Biochemist: The target is a DUF5655 domain-containing protein from Devosia.

Target sequence: MKRRRETTADAFLAPYPDARKIYPAIARAVAALEGVTVKVQKSQIGFSRAHPFAAVWVPEMQLRRPAAPLVLSVFLRHRDPSPRWTEIVEPAPGRFTHHLELNAPADADAEVTRWLKSAWDAAE

Starting binder: MTKEQIKELIKLLKKKAKDKNTDPDDVTEIIYEFAEKNGLESSSSERLLFLLFHDFMAWLDDQ

The predicted pose of the binder on its target:
Amino acid sequence: MKRRRETTADAFLAPYPDARKIYPAIARAVAALEGVTVKVQKSQIGFSRAHPFAAVWVPEMQLRRPAAPLVLSVFLRHRDPSPRWTEIVEPAPGRFTHHLELNAPADADAEVTRWLKSAWDAAE
Amino acid sequence: MTKEQIKELIKLLKKKAKDKNTDPDDVTEIIYEFAEKNGLESSSSERLLFLLFHDFMAWLDDQ
């Protein structure tokens, strides 16, 4: 049995104090959504309904030159026009991964909550 | 990164995922090797490569 089934988000984030300060705001926004499975993986924390709709990851864990303590990735079926996204990638036709660098808990605001709801709606 | 480089990376990651003995979360070395071979070693390029990796992890979880 893999240790990963026993790993909590707290344990995953324990080495990363700045990420740990921000994550609860994302977790609260996700907790307001129904039927979400939280999957703590080796390199990310994934949020799934029937399908994955979002994830968070810690740039410090993988990047030599991290620019932010936490990144939120939101999976949408359209390209959202907000200039706030750090990067938008289309890895497959009609699938748009939106990345938002988070530097403080306040960055997980009402707009982020709306984006998470939109991704959740598309993931049923 | 170019669309061609993105497609090549995704193809490489999918091929690697077919090897059931490989933990896809441990493909960081493949990404850095890809970056070196393609001249993608700037901080912005490094960021984009790992954005694609995390998107690939979501795709794999959905399989």
């Amino acid at each position: 049995m893999k240790r990963r089934r026993e790993t909590t988000a707290d344990a995953f984030l324990a080495p990363y104090p700045d990420a740990r300060k921000i994550y609860p705001a994302i977790a609260r926004a996700v907790a307001a959504l129904e039927g979400v499975t939280v999957k703590v993986q080796k390199s990310q924390i994934g949020f799934s309904r029937a399908h994955p709709f979002a994830a968070v990851w810690v740039p410090e864990m993988q990047l030599r030159r991290p620019a932010a303590p936490l990144v939120l990735s939101v999976f949408l079926r359209h390209r959202d026009p907000s200039p706030r996204w750090t990067e938008i990638v289309e890895p497959a036709p009609g699938r748009f991964t939106h990345h938002l660098e988070l530097n403080a808990p306040a960055d997980a605001d009402a707009e982020v909550t709306r984006w998470l709801k939109s991704a959740w709606d598309a993931a049923e | 990164m170019t669309k061609e480089q993105i497609k090549e990376l995704i193809k490489l990651l999918k091929k690697k995922a077919k090897d059931k003995n490989t933990d896809p979360d441990d493909v960081t070395e493949i990404i850095y090797e890809f970056a070196e071979k393609n001249g993608l070693e700037s901080s912005s390029s490094e960021r984009l490569l790992f954005l694609l990796f995390h998107d690939f992890m979501a795709w794999l979880d959905d399989q």

Structural biologist: All structures and effects on binding here are computed predictions, not measurements.

Biochemist: Is Thr28Ser predicted to let the binder engage the target more strongly?

Structural biologist: No, less strongly, so the starting design remains our baseline. Binder Thr28 only grazes target Gln62, and the serine variant cannot be placed reliably on the target. The contacts don't explain why.

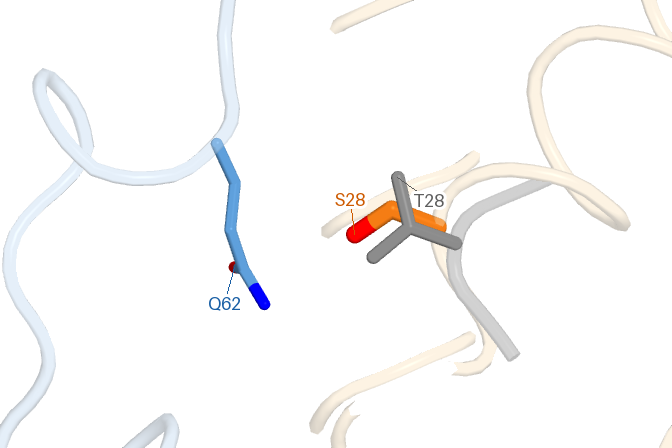
Thr28Ser near target Gln62, with the old side chain gray, the new one orange and target residues blue. Here and below, any dashes link polar atoms that lie close in one sampled model; the description keeps to bonds found in a majority of the models.

Biochemist: With Phe56Met, does the modelled binder become less sticky?

Structural biologist: Yes, it is predicted to be less sticky. Binder Phe56 has no consistent target contact, yet methionine leaves the binding arrangement uncertain. The ring may support the binder's own fold.

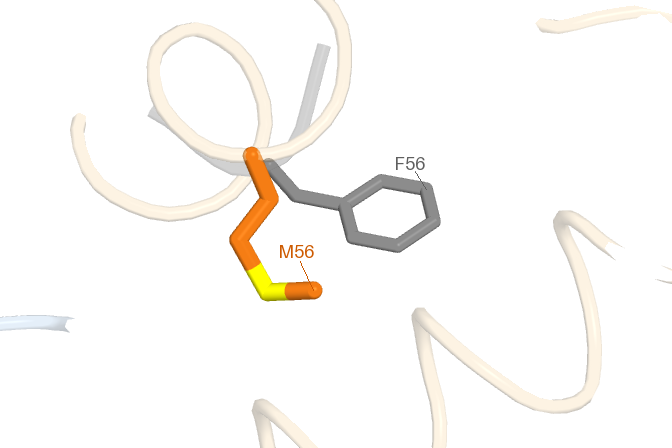
Phe56Met, with no target residue close enough to draw.

Biochemist: How does predicted binding shift, if at all, with Leu51Met + Phe53Tyr?

Structural biologist: It shifts upward, and this becomes the baseline. Binder Met51 keeps leucine's contacts with target Trp57, Glu87 and His99 and also reaches Thr86. Binder Phe53 rests against target Ser43, whereas tyrosine hydrogen-bonds to it and touches target Gln62. Binder Arg47 also gains a salt bridge to target Glu101. Methionine's reach and tyrosine's hydroxyl could each help, but this step cannot separate them.

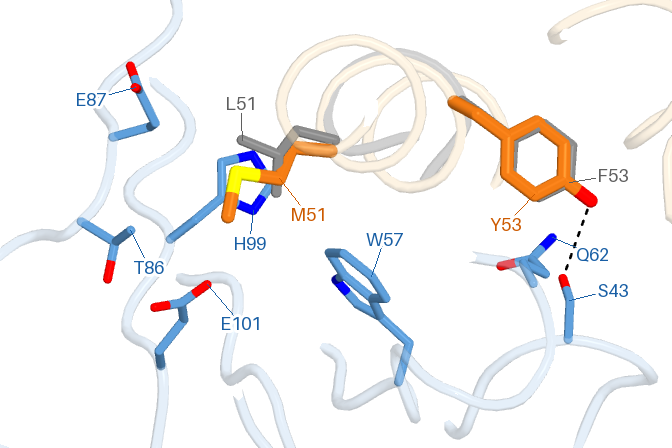
Leu51Met + Phe53Tyr with target Ser43, Trp57, Gln62, Thr86, Glu87 and His99.

Biochemist: Will Phe50Ile strengthen the modelled interaction?

Structural biologist: No, it is predicted to weaken it, so phenylalanine stays. Both side chains lie against target Trp57, Gln62 and Leu63. A broad aromatic ring may cover that patch better than a smaller, branched group.

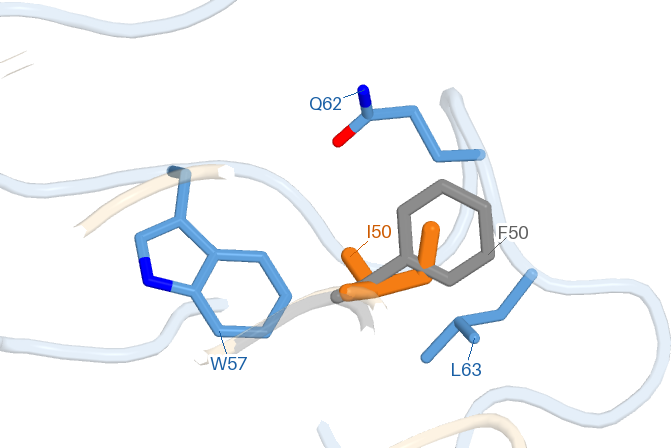
Phe50Ile with target Trp57, Gln62 and Leu63.

Biochemist: On this baseline, is Thr28Ser expected to make the binder less sticky?

Structural biologist: No, the prediction is stickier, and serine is carried forward. Either residue only brushes target Gln62. Binder Pro24 gains contact with target Lys42 as binder Asp25 stops leaning on it, and binder Glu46 loses its salt bridge to target Arg64. None of that clearly explains the gain, but the mutation's effect evidently depends on the surrounding sequence.

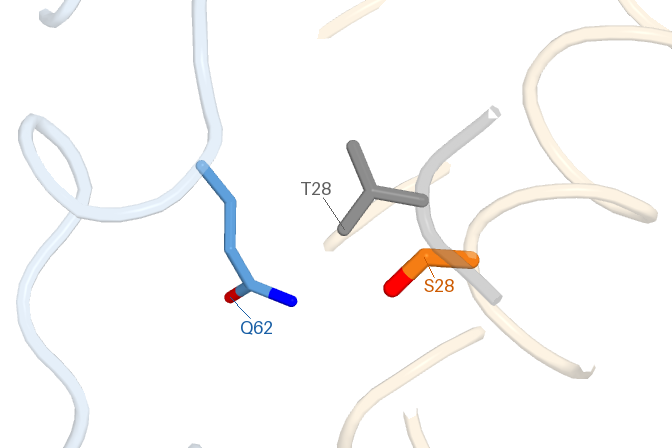
Thr28Ser beside target Gln62.

Biochemist: Which way does computed binding move with Ser43Ala in the binder?

Structural biologist: Upward, so it joins the baseline. Serine and alanine both sit against target Arg65. Alanine favors helices and may steady the binder's third helix, though the contacts themselves offer no explanation.

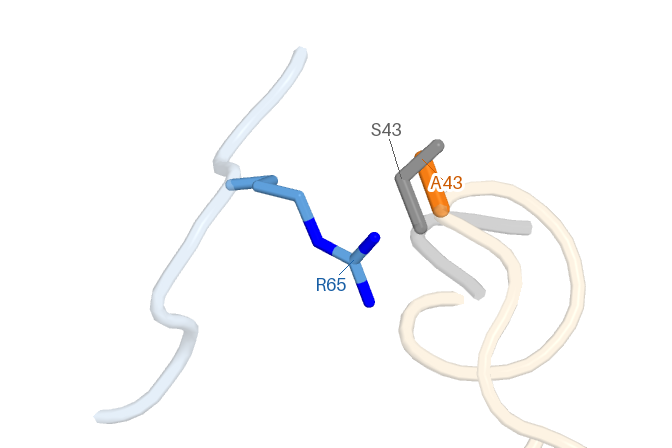
Binder Ser43Ala beside target Arg65.

Biochemist: Should we expect Ala58Ile to give a stronger hold?

Structural biologist: Yes, the predicted hold is stronger, and the mutation is kept. Alanine touches target Phe75, while isoleucine meets target Pro52 and Ala55 instead. The larger hydrophobic group plausibly fills spare room. Binder Asp55 also gains contact with target Val89, and binder Asp61 with target Lys39 and Ser48, although binder Ser28 loses a hydrogen bond to target Gln62.

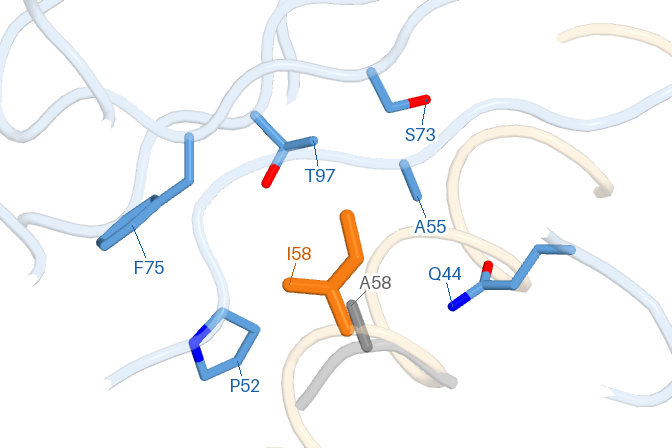
Ala58Ile with target Gln44, Pro52, Ala55, Ser73, Phe75 and Thr97.

Biochemist: Does Phe50Ile reduce predicted stickiness in this setting?

Structural biologist: Yes, greatly, and it is dropped. Isoleucine still meets target Trp57, Gln62 and Leu63, but binder Tyr32 stops resting on target Arg64, and binder Asp55 and Trp59 lose their contacts with target Arg95. The ring may help seat the whole helix.

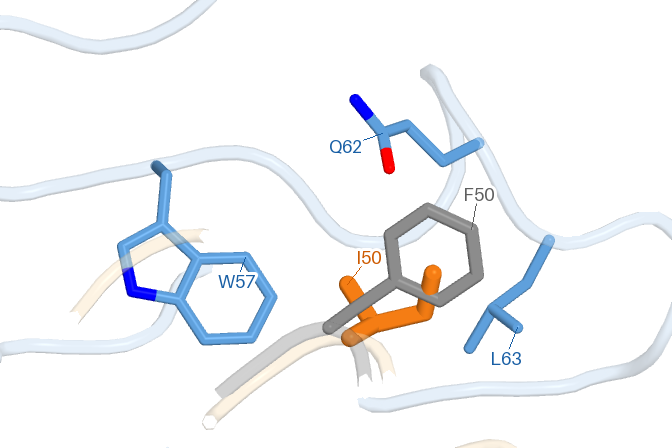
Phe50Ile beside target Trp57, Gln62 and Leu63.

Biochemist: How does Glu46Asp shift modelled binding?

Structural biologist: Downward, so the baseline stands. Glutamate touches target Leu63 and hydrogen-bonds to the backbone of target Arg64. The shorter aspartate instead forms salt bridges with target Arg64 and Arg65. Meanwhile, binder Tyr53 loses contact with target Gln62, and the links to target Arg95 go. New charge pairs apparently don't make up for the altered fit.

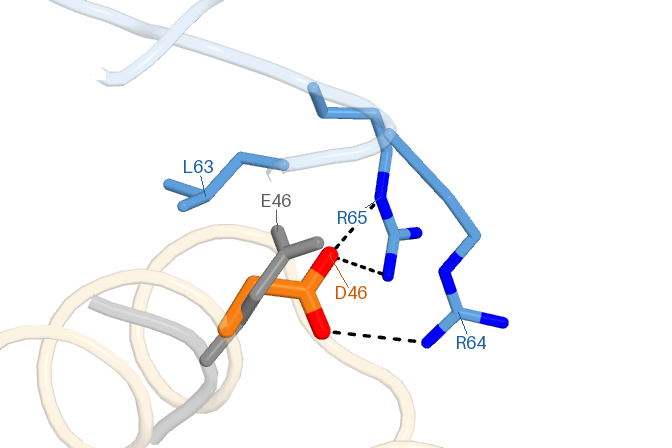
Glu46Asp with target Leu63, Arg64 and Arg65.

Biochemist: Will Tyr53Leu tighten the predicted grip?

Structural biologist: No, it loosens it, and tyrosine stays. Tyrosine hydrogen-bonds to target Ser43 and lies against both it and target Gln62. Leucine merely skims Gln62, probably because it lacks the reach and the hydroxyl. Binder Ile10 also loses contact with target Pro91.

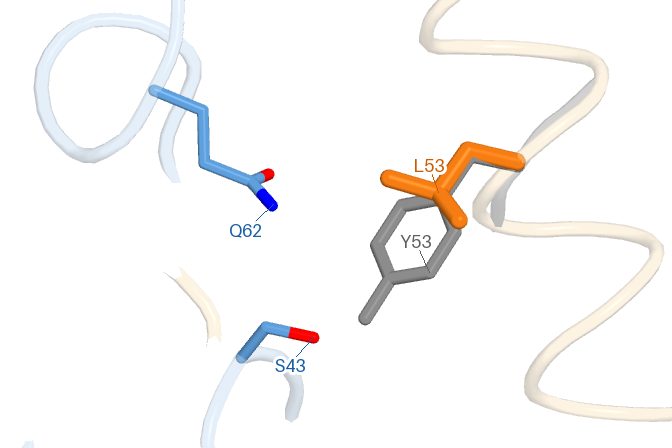
Tyr53Leu with target Ser43 and Gln62.

Biochemist: With Glu46Asp + Phe50Ile, is the binder computed to be less sticky?

Structural biologist: Yes, far less, so neither is kept. Binder Asp46 trades glutamate's contacts with target Leu63 and Arg64 for a salt bridge to target Arg65, while binder Ile50 keeps the ring's partners. Binder Tyr32 loses its hydrogen bond to the target Arg64 backbone. Each mutation is also unfavorable alone, so both may contribute.

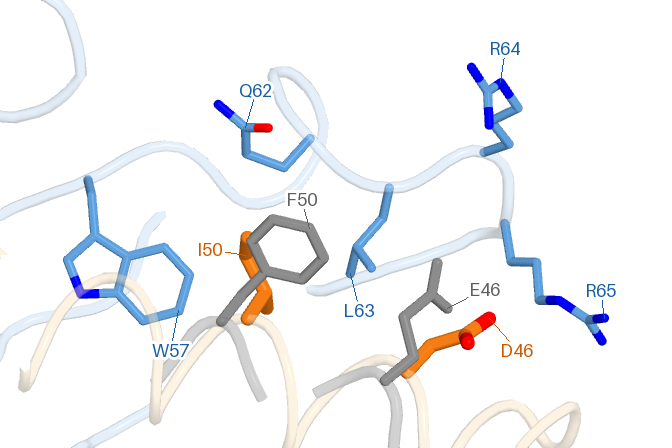
Glu46Asp + Phe50Ile with target Trp57, Gln62, Leu63, Arg64 and Arg65.

Biochemist: What happens to predicted binding with Ser42Glu + Phe50Ile?

Structural biologist: It falls sharply, and the pair is dropped. In the baseline, binder Ser42 makes a backbone hydrogen bond with target Arg65, and binder Phe50 covers its usual patch. The variant's placement is too uncertain to assign contacts. Phe50Ile alone causes a large fall, so this step says little about Ser42Glu.

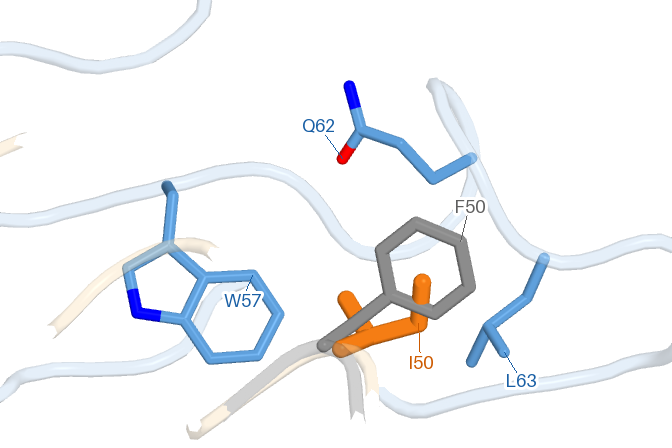
The Phe50Ile mutation of this pair, with target Trp57, Gln62 and Leu63.

Biochemist: Does Leu49Val let the modelled binder engage more strongly?

Structural biologist: No, predicted engagement is much weaker, so leucine stays. Neither residue contacts the target consistently. Binder Asp55 gains a hydrogen bond to target His99 but loses its salt bridge to target Arg95, and binder Asn21 and Pro24 lose contacts with target Lys42 and Ser43, respectively. Valine suits helices less well and may disturb the binder's core.

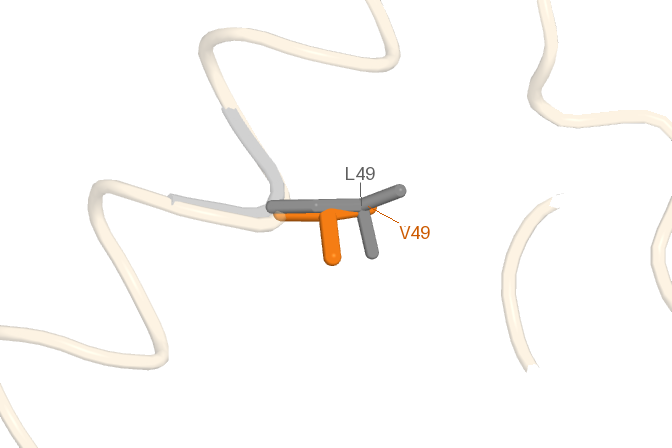
Leu49Val, with no target residue near enough to show.

Biochemist: Is His54Val expected to cost the binder any stickiness?

Structural biologist: Yes, a great deal in the prediction, and histidine is retained. It touches target Ser43 and Trp57 and hydrogen-bonds to target Gln44 and Gln62. Valine keeps only the Trp57 contact. The site seems to need a polar ring that can pair with those glutamines, which valine's side chain cannot do.

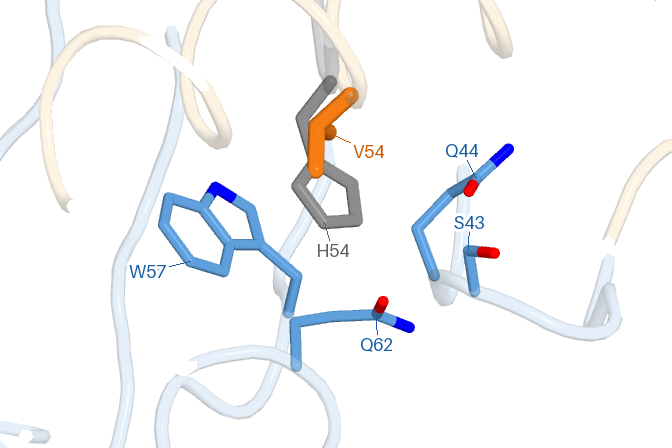
His54Val with target Ser43, Gln44, Trp57 and Gln62.

Biochemist: How does computed binding respond to Met51Gln?

Structural biologist: It declines, so methionine stays. Glutamine still meets target Trp57, Glu87 and His99, but the contact with target Thr86 and the backbone hydrogen bond to His99 disappear. A polar amide probably suits those aromatic neighbors less well than methionine's hydrophobic chain.

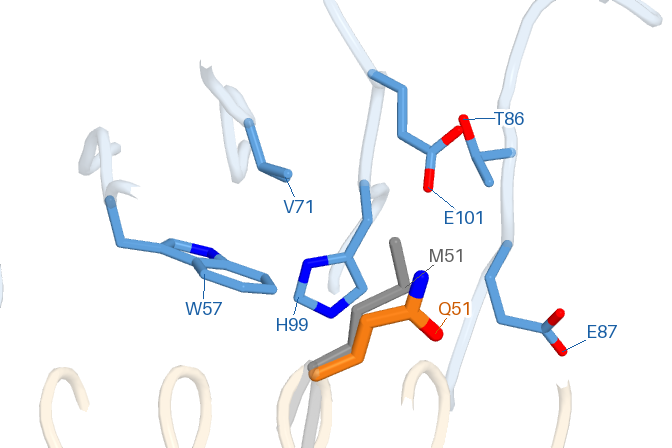
Met51Gln with target Trp57, Val71, Thr86, Glu87, His99 and Glu101.

Biochemist: Will Thr22Leu + Leu49Val give stronger predicted engagement?

Structural biologist: No, far weaker, leaving the baseline unchanged. Binder Thr22 only grazes target Lys42, binder Leu49 has no lasting target contact, and the variant yields no trustworthy bound arrangement. Leu49Val could account for the loss alone, so the effect of Thr22Leu is unknown.

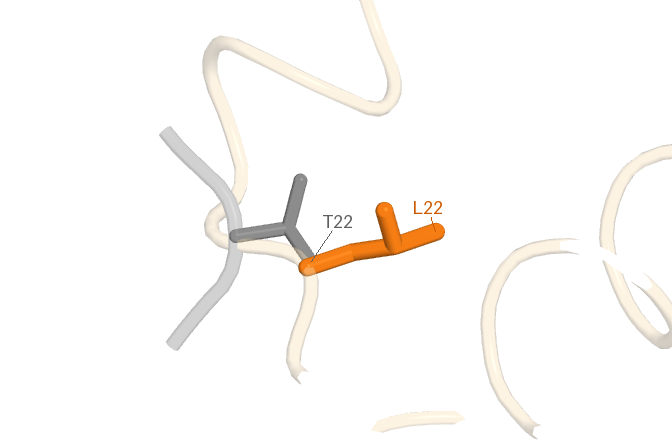
Thr22Leu, with the variant overlaid on the baseline's pose and no target residue close enough to draw.

Biochemist: Which design comes out best overall?

Structural biologist: The one carrying Thr28Ser + Ser43Ala + Leu51Met + Phe53Tyr + Ala58Ile. It is predicted to bind far better than the start, with a confidently modelled interface.

Final binder: MTKEQIKELIKLLKKKAKDKNTDPDDVSEIIYEFAEKNGLESASSERLLFMLYHDFMIWLDDQ

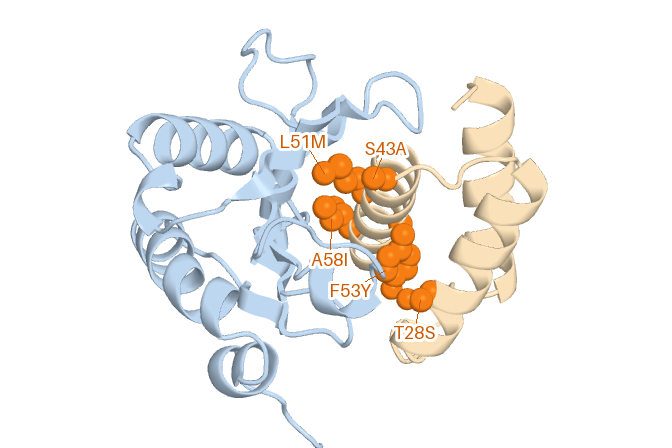
The final complex, with the target pale blue, the binder pale orange and side chains that differ from the start as orange spheres.

Biochemist: What does this target want from a binder?

Structural biologist: The predictions favor an interface carried mainly by the binder's third helix. Around target Trp57, they prefer aromatic Phe50, flexible hydrophobic Met51 and hydrogen-bonding His54 on the binder. They also favor binder Tyr53 for its ring and hydroxyl near target Ser43, Ile58 for hydrophobic bulk by target Pro52, and Glu46 for its reach to the target Arg64 backbone. Alanine suits binder position 43, while serine at 28 helps only in context. Binder Asp55 and Asp61 pair with target Arg95 and Lys39, though no step tests them.

The predictions argue against branched replacements for the binder's rings at 50, 53 and 54, glutamine at 51 and a shorter acid at 46, even when it adds salt bridges. They also favor keeping binder Leu49 and Phe56, which seem to matter without steadily touching the target.